Scientist: A loop glycine, with no side chain to shield its backbone, lies against the binder's third helix. It belongs to our target, a PIN domain-containing protein from Candidatus Amesbacteria.

The target sequence is: MNLVVDASVVLAVLLGEKENSKVVLTLAKAESLLSPMIIFYEVLNGLKYGVTRKRLIKEEAGEAWEKFRELGIEMIEQEGEAEAIFELACDRNISVYDAAYIVLAKKFKCQLLSLDKRLAELV

The starting minibinder, our first baseline, is: KNLSEEELEEFLRFLGEAVRKYREKGFTLDEALAKAREESKEFYGKFNVRQLRILYYYQDRVAR

Structure prediction before any mutation:
Amino acid sequence: MNLVVDASVVLAVLLGEKENSKVVLTLAKAESLLSPMIIFYEVLNGLKYGVTRKRLIKEEAGEAWEKFRELGIEMIEQEGEAEAIFELACDRNISVYDAAYIVLAKKFKCQLLSLDKRLAELV
Amino acid sequence: KNLSEEELEEFLRFLGEAVRKYREKGFTLDEALAKAREESKEFYGKFNVRQLRILYYYQDRVAR
């Protein structure tokens, strides 16, 4: 099964959010994981935020980043999808960043795995 | 298939304990995961080592 995964689920794994164990199991069961390239910056930003809020120290953030690289997420370039992403963002009044995940999930005809149920429903 | 939340928590705890046992003996993480998988195929056999690694990363962080 292929899944498009967003940063919310990745960060749940890396930061150990106990209440999200079932979504983490769903992530682990996927045979292939896909994401827009923006996930690189979103995960990095989430780790930075965790350090700023003293949820982890910088060394732990470095370790989490190495674990992120080992999850096997294929980051997909979407230059050819710019019009579809912009139209969806405008039509649904969501960010272009969120729209990128939805467009990717629709292109590959797979689920979007996200802690934001509203985004998953737009697929 | 669908584990109860309680069953999933137990699964993750046993996975963490098994992996740490082999890590203490000097095995790498992937070696420890493979050994845990072989030791208890009825618990871990439906997962490959890569999938168990993801579950272990989550469990290890939750345990801190």

Colleague: That glycine is G16. Every structure and every change in binding we discuss is a prediction, with no measurement behind it.

Scientist: What happens with binder edits Q51→L and Y58→W?

Colleague: Both sit in helix 3. Q51 hydrogen-bonds to the target backbone at A28 and K29. Y58 nestles among target residues including V13, G16 and V24, bonding to the backbone of E17, K18 and S21. The predicted effect is strongly negative, and no reliable binding pose emerges. Lost hydrogen bonds at either position could be responsible.

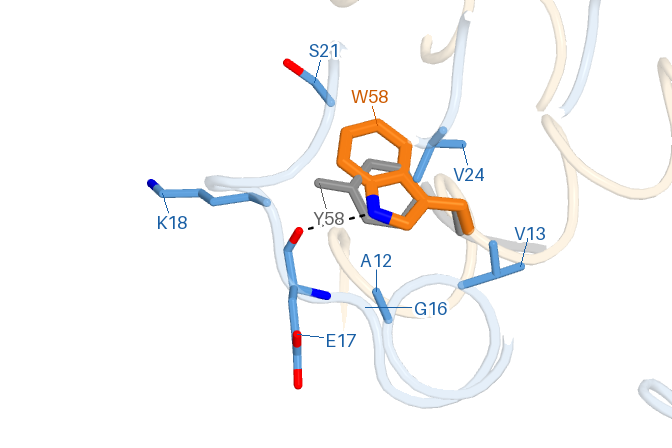
Y58→W near target V13, G16, E17 and S21, with the old side chain gray, the new one orange and target residues blue. Throughout, dashed lines are the polar contacts of just the one model drawn; a bond that most other predictions lack is treated as absent in the text.

Scientist: And R50→V with V62→H?

Colleague: In helix 3, R50 grazes target E31 and L71, while V62 rests on target G16 and K18. The pair is computed to be unfavorable. Placement becomes uncertain, perhaps because histidine fits poorly against that loop.

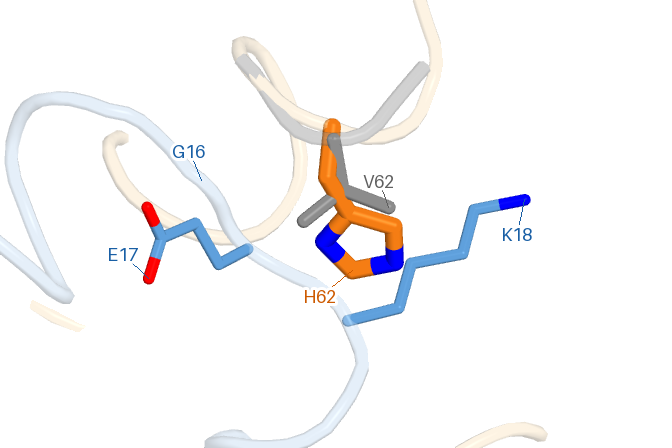
V62→H beside target G16, E17 and K18.

Scientist: How about L12→I with F47→H?

Colleague: L12, in helix 1, brushes target S21, and loop residue F47 covers target L25. The modelled interface deteriorates, leaving no dependable pose. Polar histidine may suit leucine less well, though neither edit is isolated.

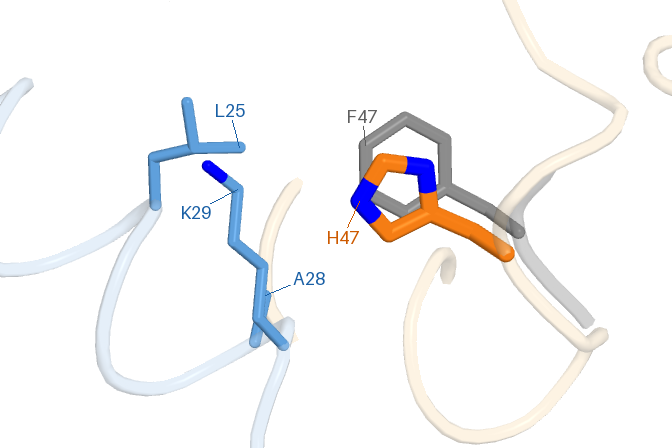
F47→H near target L25, A28 and K29.

Scientist: What does R53→K do?

Colleague: R53, in helix 3, scarcely reaches target E70. The edit is predicted to be harmless. Lysine forms a salt bridge with E70, but without an overall gain the baseline stays.

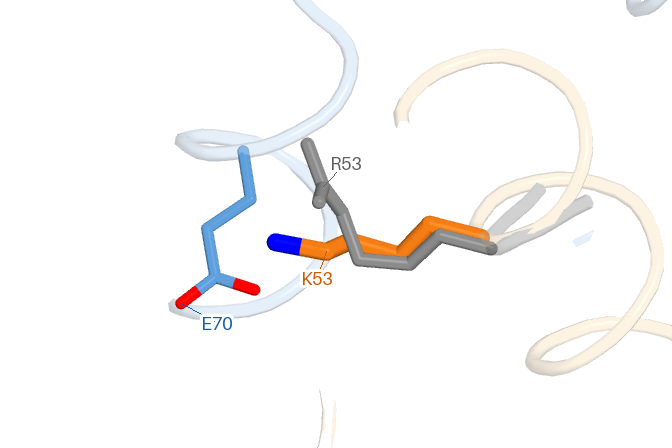
R53→K beside target E70.

Scientist: And E9→Q together with R53→K?

Colleague: E9, in helix 1, skims target K18, as R53 does target E70. The predicted effect is positive, so this becomes the baseline. Binder Q9 and E5 now hydrogen-bond to target S21, and binder R50 to the backbone of target L71. Since R53→K alone is neutral, E9→Q probably contributes, by itself or in combination.

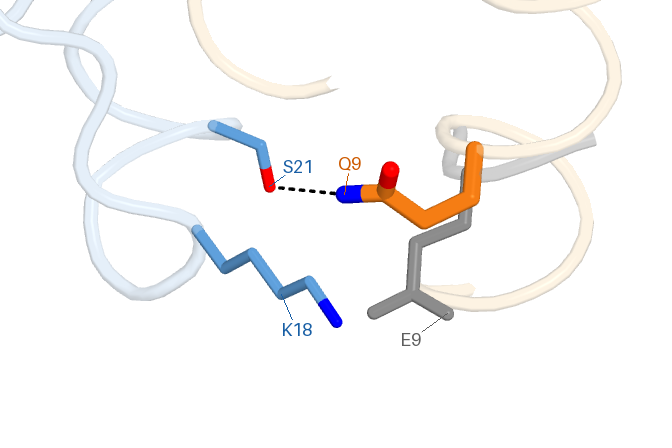
E9→Q near target K18 and S21.

Scientist: What about Q51→F with Y58→W?

Colleague: Here Q51 bonds to the target backbone at A28 and A30, and Y58 at E17, K18 and S21. This design is far inferior by the score and cannot be placed reliably. Both larger rings may crowd backbone that previously had polar partners.

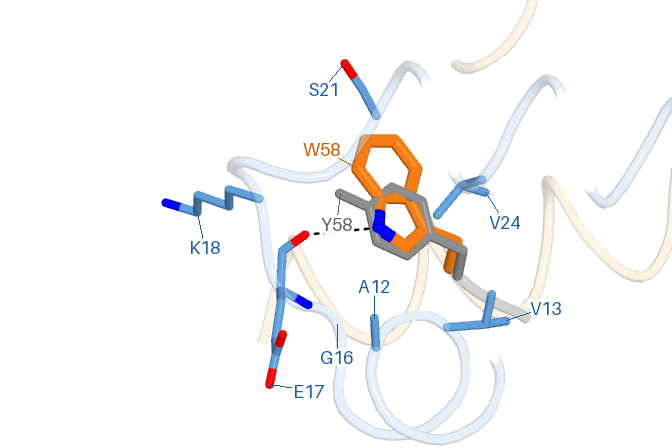
Y58→W among target V13, G16, E17, K18 and V24.

Scientist: And K1→W?

Colleague: K1, at the binder's tip, hardly meets target K29. The predicted effect is neutral, and the edit is dropped. Tryptophan leans on K29, but that peripheral contact seems to add little.

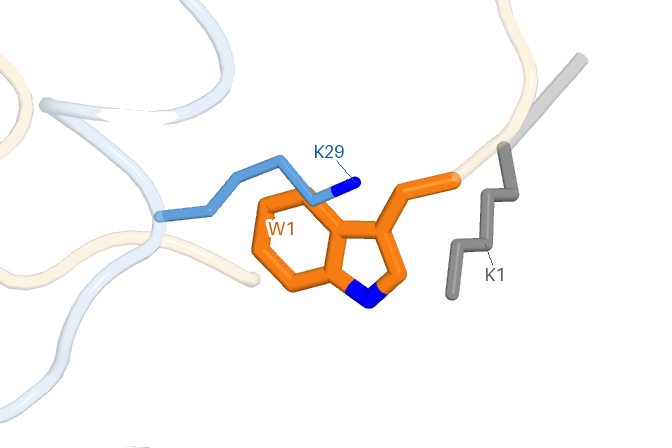
K1→W beside target K29.

Scientist: How do R50→Y and I54→F fare?

Colleague: R50 bonds to the target backbone at A30 and L71. I54, one turn along, fits against target V13, L27 and A28. The modelled interface deteriorates sharply, with no convincing pose. The aromatic rings may need more room than this surface offers.

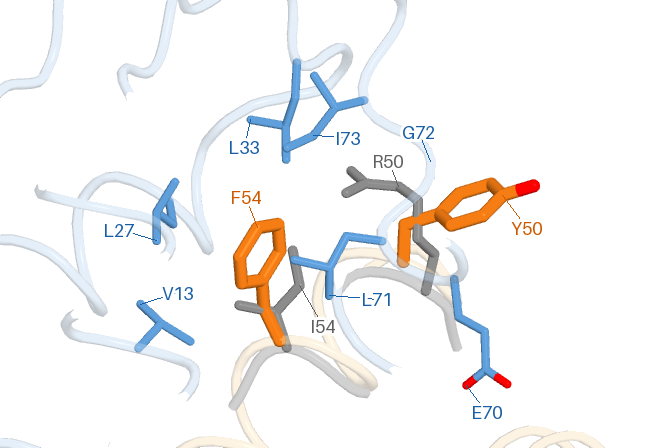
I54→F and R50→Y near target V13, L27, L33 and L71.

Scientist: What of Q51→W with Y58→L?

Colleague: Both original residues hydrogen-bond to the target backbone, around A28 and E17 respectively. The pair is predicted to be very harmful, and docking is uncertain. Losing the glutamine amide or the tyrosine ring and hydroxyl could explain it.

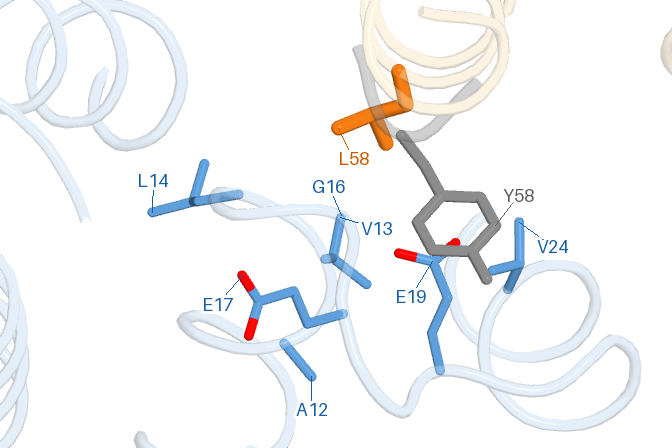
Y58→L near target V13, G16, E17 and V24.

Scientist: And Y58→M alone?

Colleague: Y58 lies against target V13, G16 and V24 while bonding to nearby backbone. Replacing it is computed to be highly unfavorable, with no trustworthy pose. This isolates position 58 and suggests that flexible, hydrophobic methionine cannot replace a rigid ring tipped with a hydroxyl.

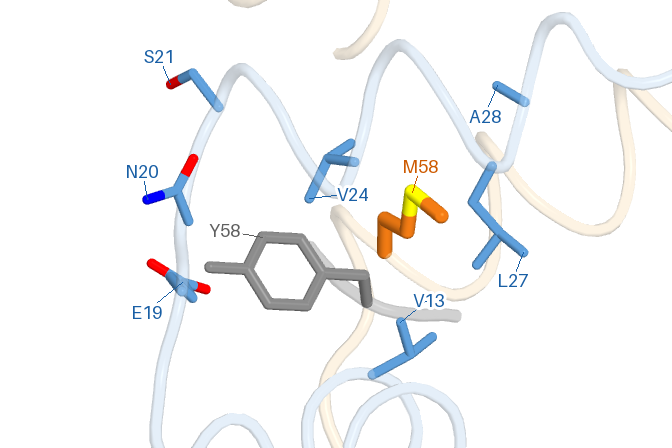
Y58→M near target V13, S21 and V24.

Scientist: What comes of E5→P with D60→E?

Colleague: E5, early in helix 1, bonds to target S21. D60, in helix 3, grazes target K67. The modelled interface comes out about even, so the baseline stands. The binder's new E60 forms a salt bridge with K67, perhaps offsetting the S21 bonds lost from binder positions 5 and 9.

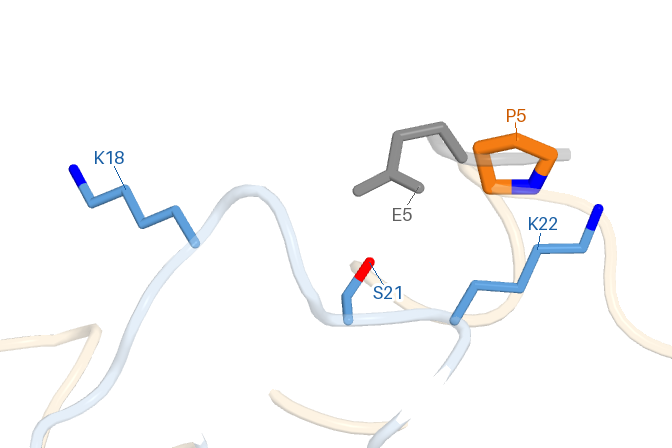
E5→P near target K18, S21 and K22.

Scientist: And D60→L?

Colleague: D60 has only that marginal contact with target K67. The edit is predicted to be harmless, though it isn't kept. Leucine hardly reaches K67 either. Binder Q9 again loses its bond to target S21, so that bond appears dispensable.

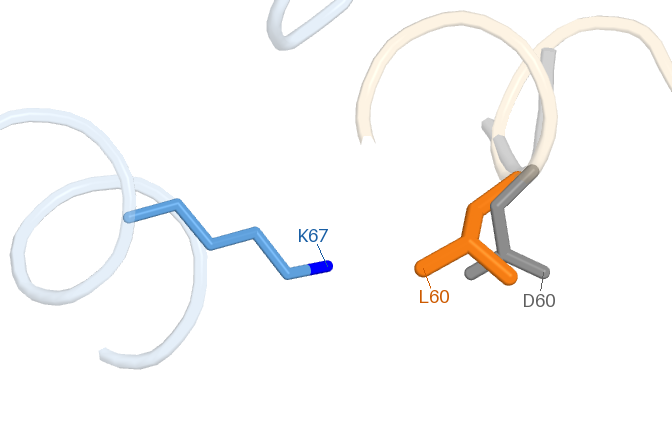
D60→L beside target K67.

Scientist: How about L12→A with K35→Y?

Colleague: L12 skims target S21, and K35, in helix 2, has no lasting target contact. The predicted effect is strongly negative, with the pose unresolved. Contacts don't explain this, but the binder's own packing might suffer.

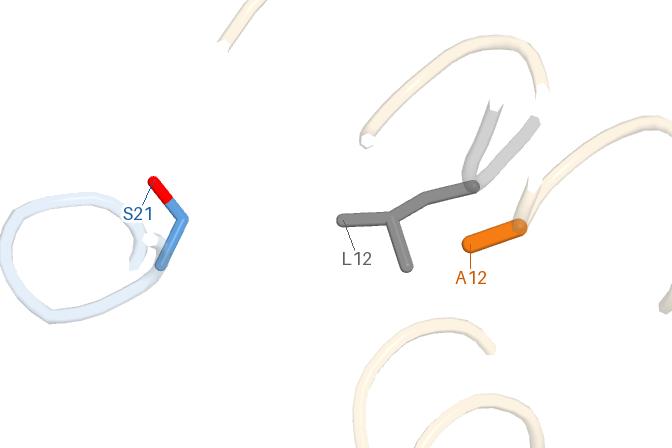
L12→A near target S21.

Scientist: And K25→E with F43→R?

Colleague: These sit in binder helices 1 and 2, neither steadily touching the target. The design is superior by the score, and both edits join the baseline. The new residues make no steady contact either, so the cause and each edit's share are unclear.

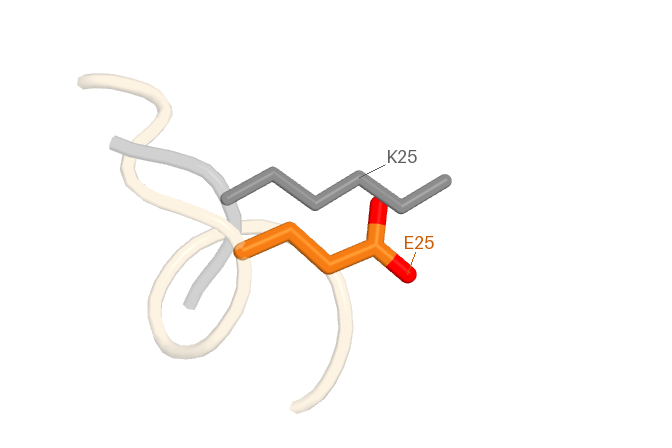
K25→E, with no target residue close enough to draw.

Scientist: What about F47→Y with L55→Y?

Colleague: F47 rests on target L25 and K29, and L55, in helix 3, on target V24, L25 and A28. The modelled interface deteriorates badly, and no clear pose remains. This largely nonpolar patch may not accommodate extra bulk or hydroxyls.

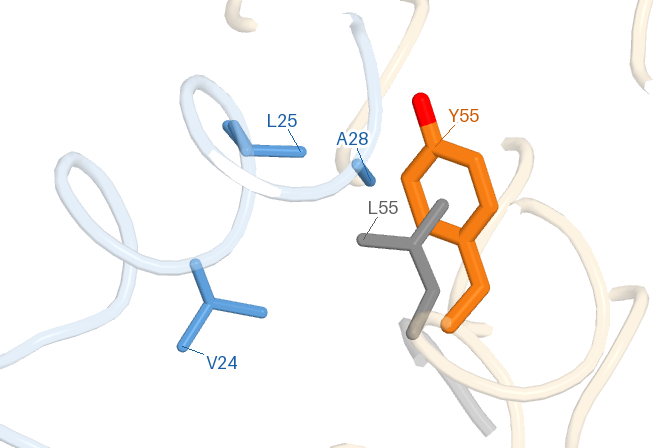
L55→Y against target V24, L25 and A28.

Scientist: And R50→W with R61→E?

Colleague: R50 bonds to the target backbone at A30 and L71. R61, in helix 3, lies over target L15 and G16, bonds to the backbone of target R55 and pairs with target E60. The edits are computed to be very unfavorable. W50 touches target L33 and L71, and E61 pairs with target K67, but the backbone bonds and original salt bridge disappear. Those losses probably outweigh the gains.

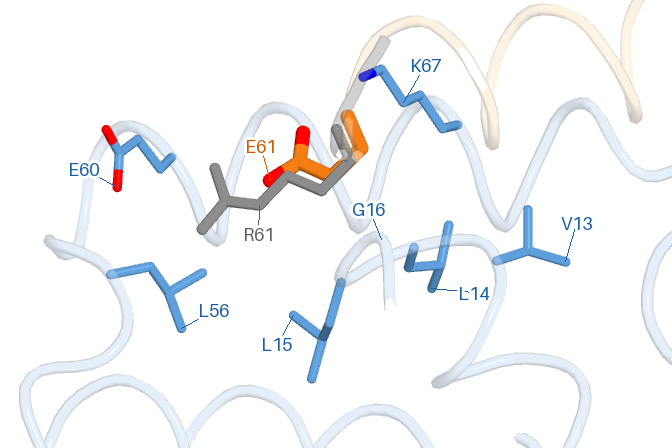
R61→E near target L15, G16, E60 and K67.

Scientist: How does E5→D with K53→L compare?

Colleague: E5 bonds to target S21 and touches target K22, while K53 brushes target E70. This design is far inferior by the score. D5 gains a salt bridge with K22 but lacks the S21 bond. Binder L3 also loses target L25, and binder R50 loses target L71, suggesting a costly shift in seating.

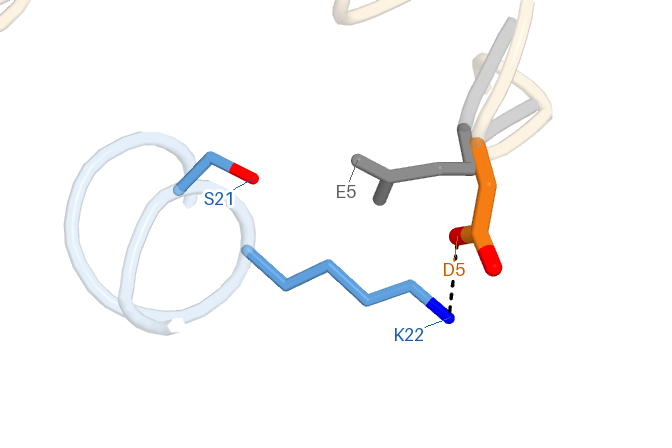
E5→D beside target S21 and K22.

Scientist: What does R20→K do?

Colleague: R20, in helix 1, makes no regular target contact. The edit is predicted to be helpful and enters the baseline. Lysine also stays clear of the target, but binder L3 gains a backbone hydrogen bond to target K22, so the benefit may be indirect.

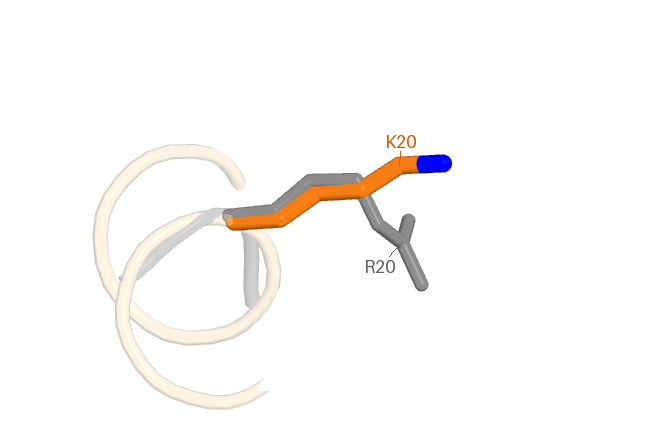
R20→K, with no target residue near enough to show.

Scientist: And L12→K?

Colleague: L12 only just reaches target S21. The predicted effect is strongly negative, with no reliable pose. Every design replacing L12 fares worse, so I suspect this leucine supports the binder's fold.

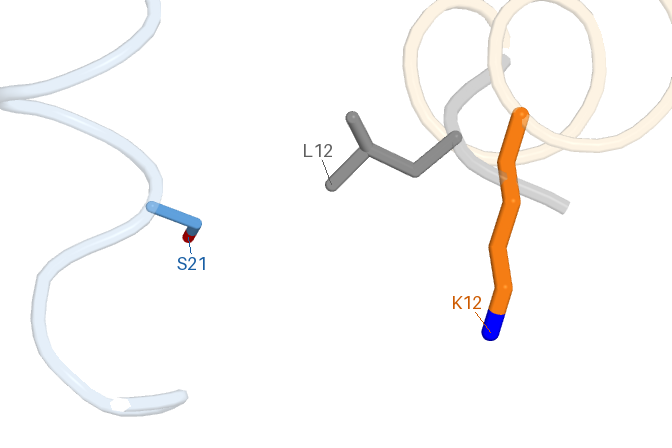
L12→K near target S21.

Scientist: Which design comes out best overall?

Colleague: The one carrying E9→Q, R20→K, K25→E, F43→R and R53→K. It is far superior to the start by the score, with a confidently modelled interface.

Its sequence is: KNLSEEELQEFLRFLGEAVKKYREEGFTLDEALAKAREESKERYGKFNVRQLKILYYYQDRVAR

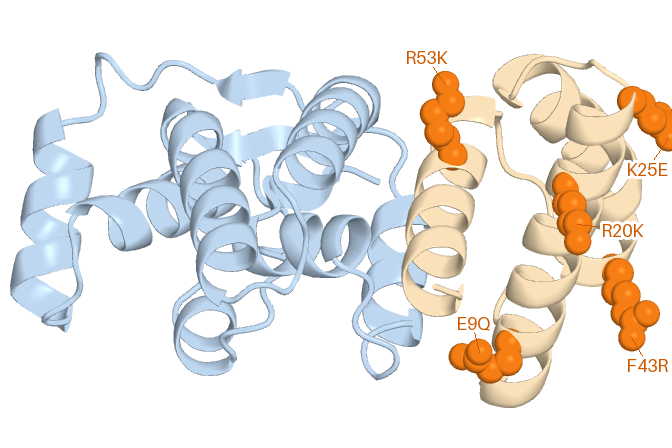
The final complex, with the target pale blue, the binder pale orange and side chains differing from the start as orange spheres.

Scientist: So what does this target want from a binder?

Colleague: The predictions favor a helix that combines snug packing with hydrogen bonds to the target backbone. The clearest case is binder Y58, beside the target's G16 loop. On evidence from paired edits, they also favor binder Q51 and R50 for backbone bonds, and positively charged R61 facing target E60. Hydrophobic F47, I54 and L55 cover the target's V24 to A28 stretch, and compact V62 meets its loop.

They disfavor aromatic replacements at binder positions 50, 51, 54 and 55 and charge reversal at 61, though each appears only alongside another edit. They also favor leaving Y58 and L12 alone, and give little reason to trade existing hydrogen bonds for a new salt bridge.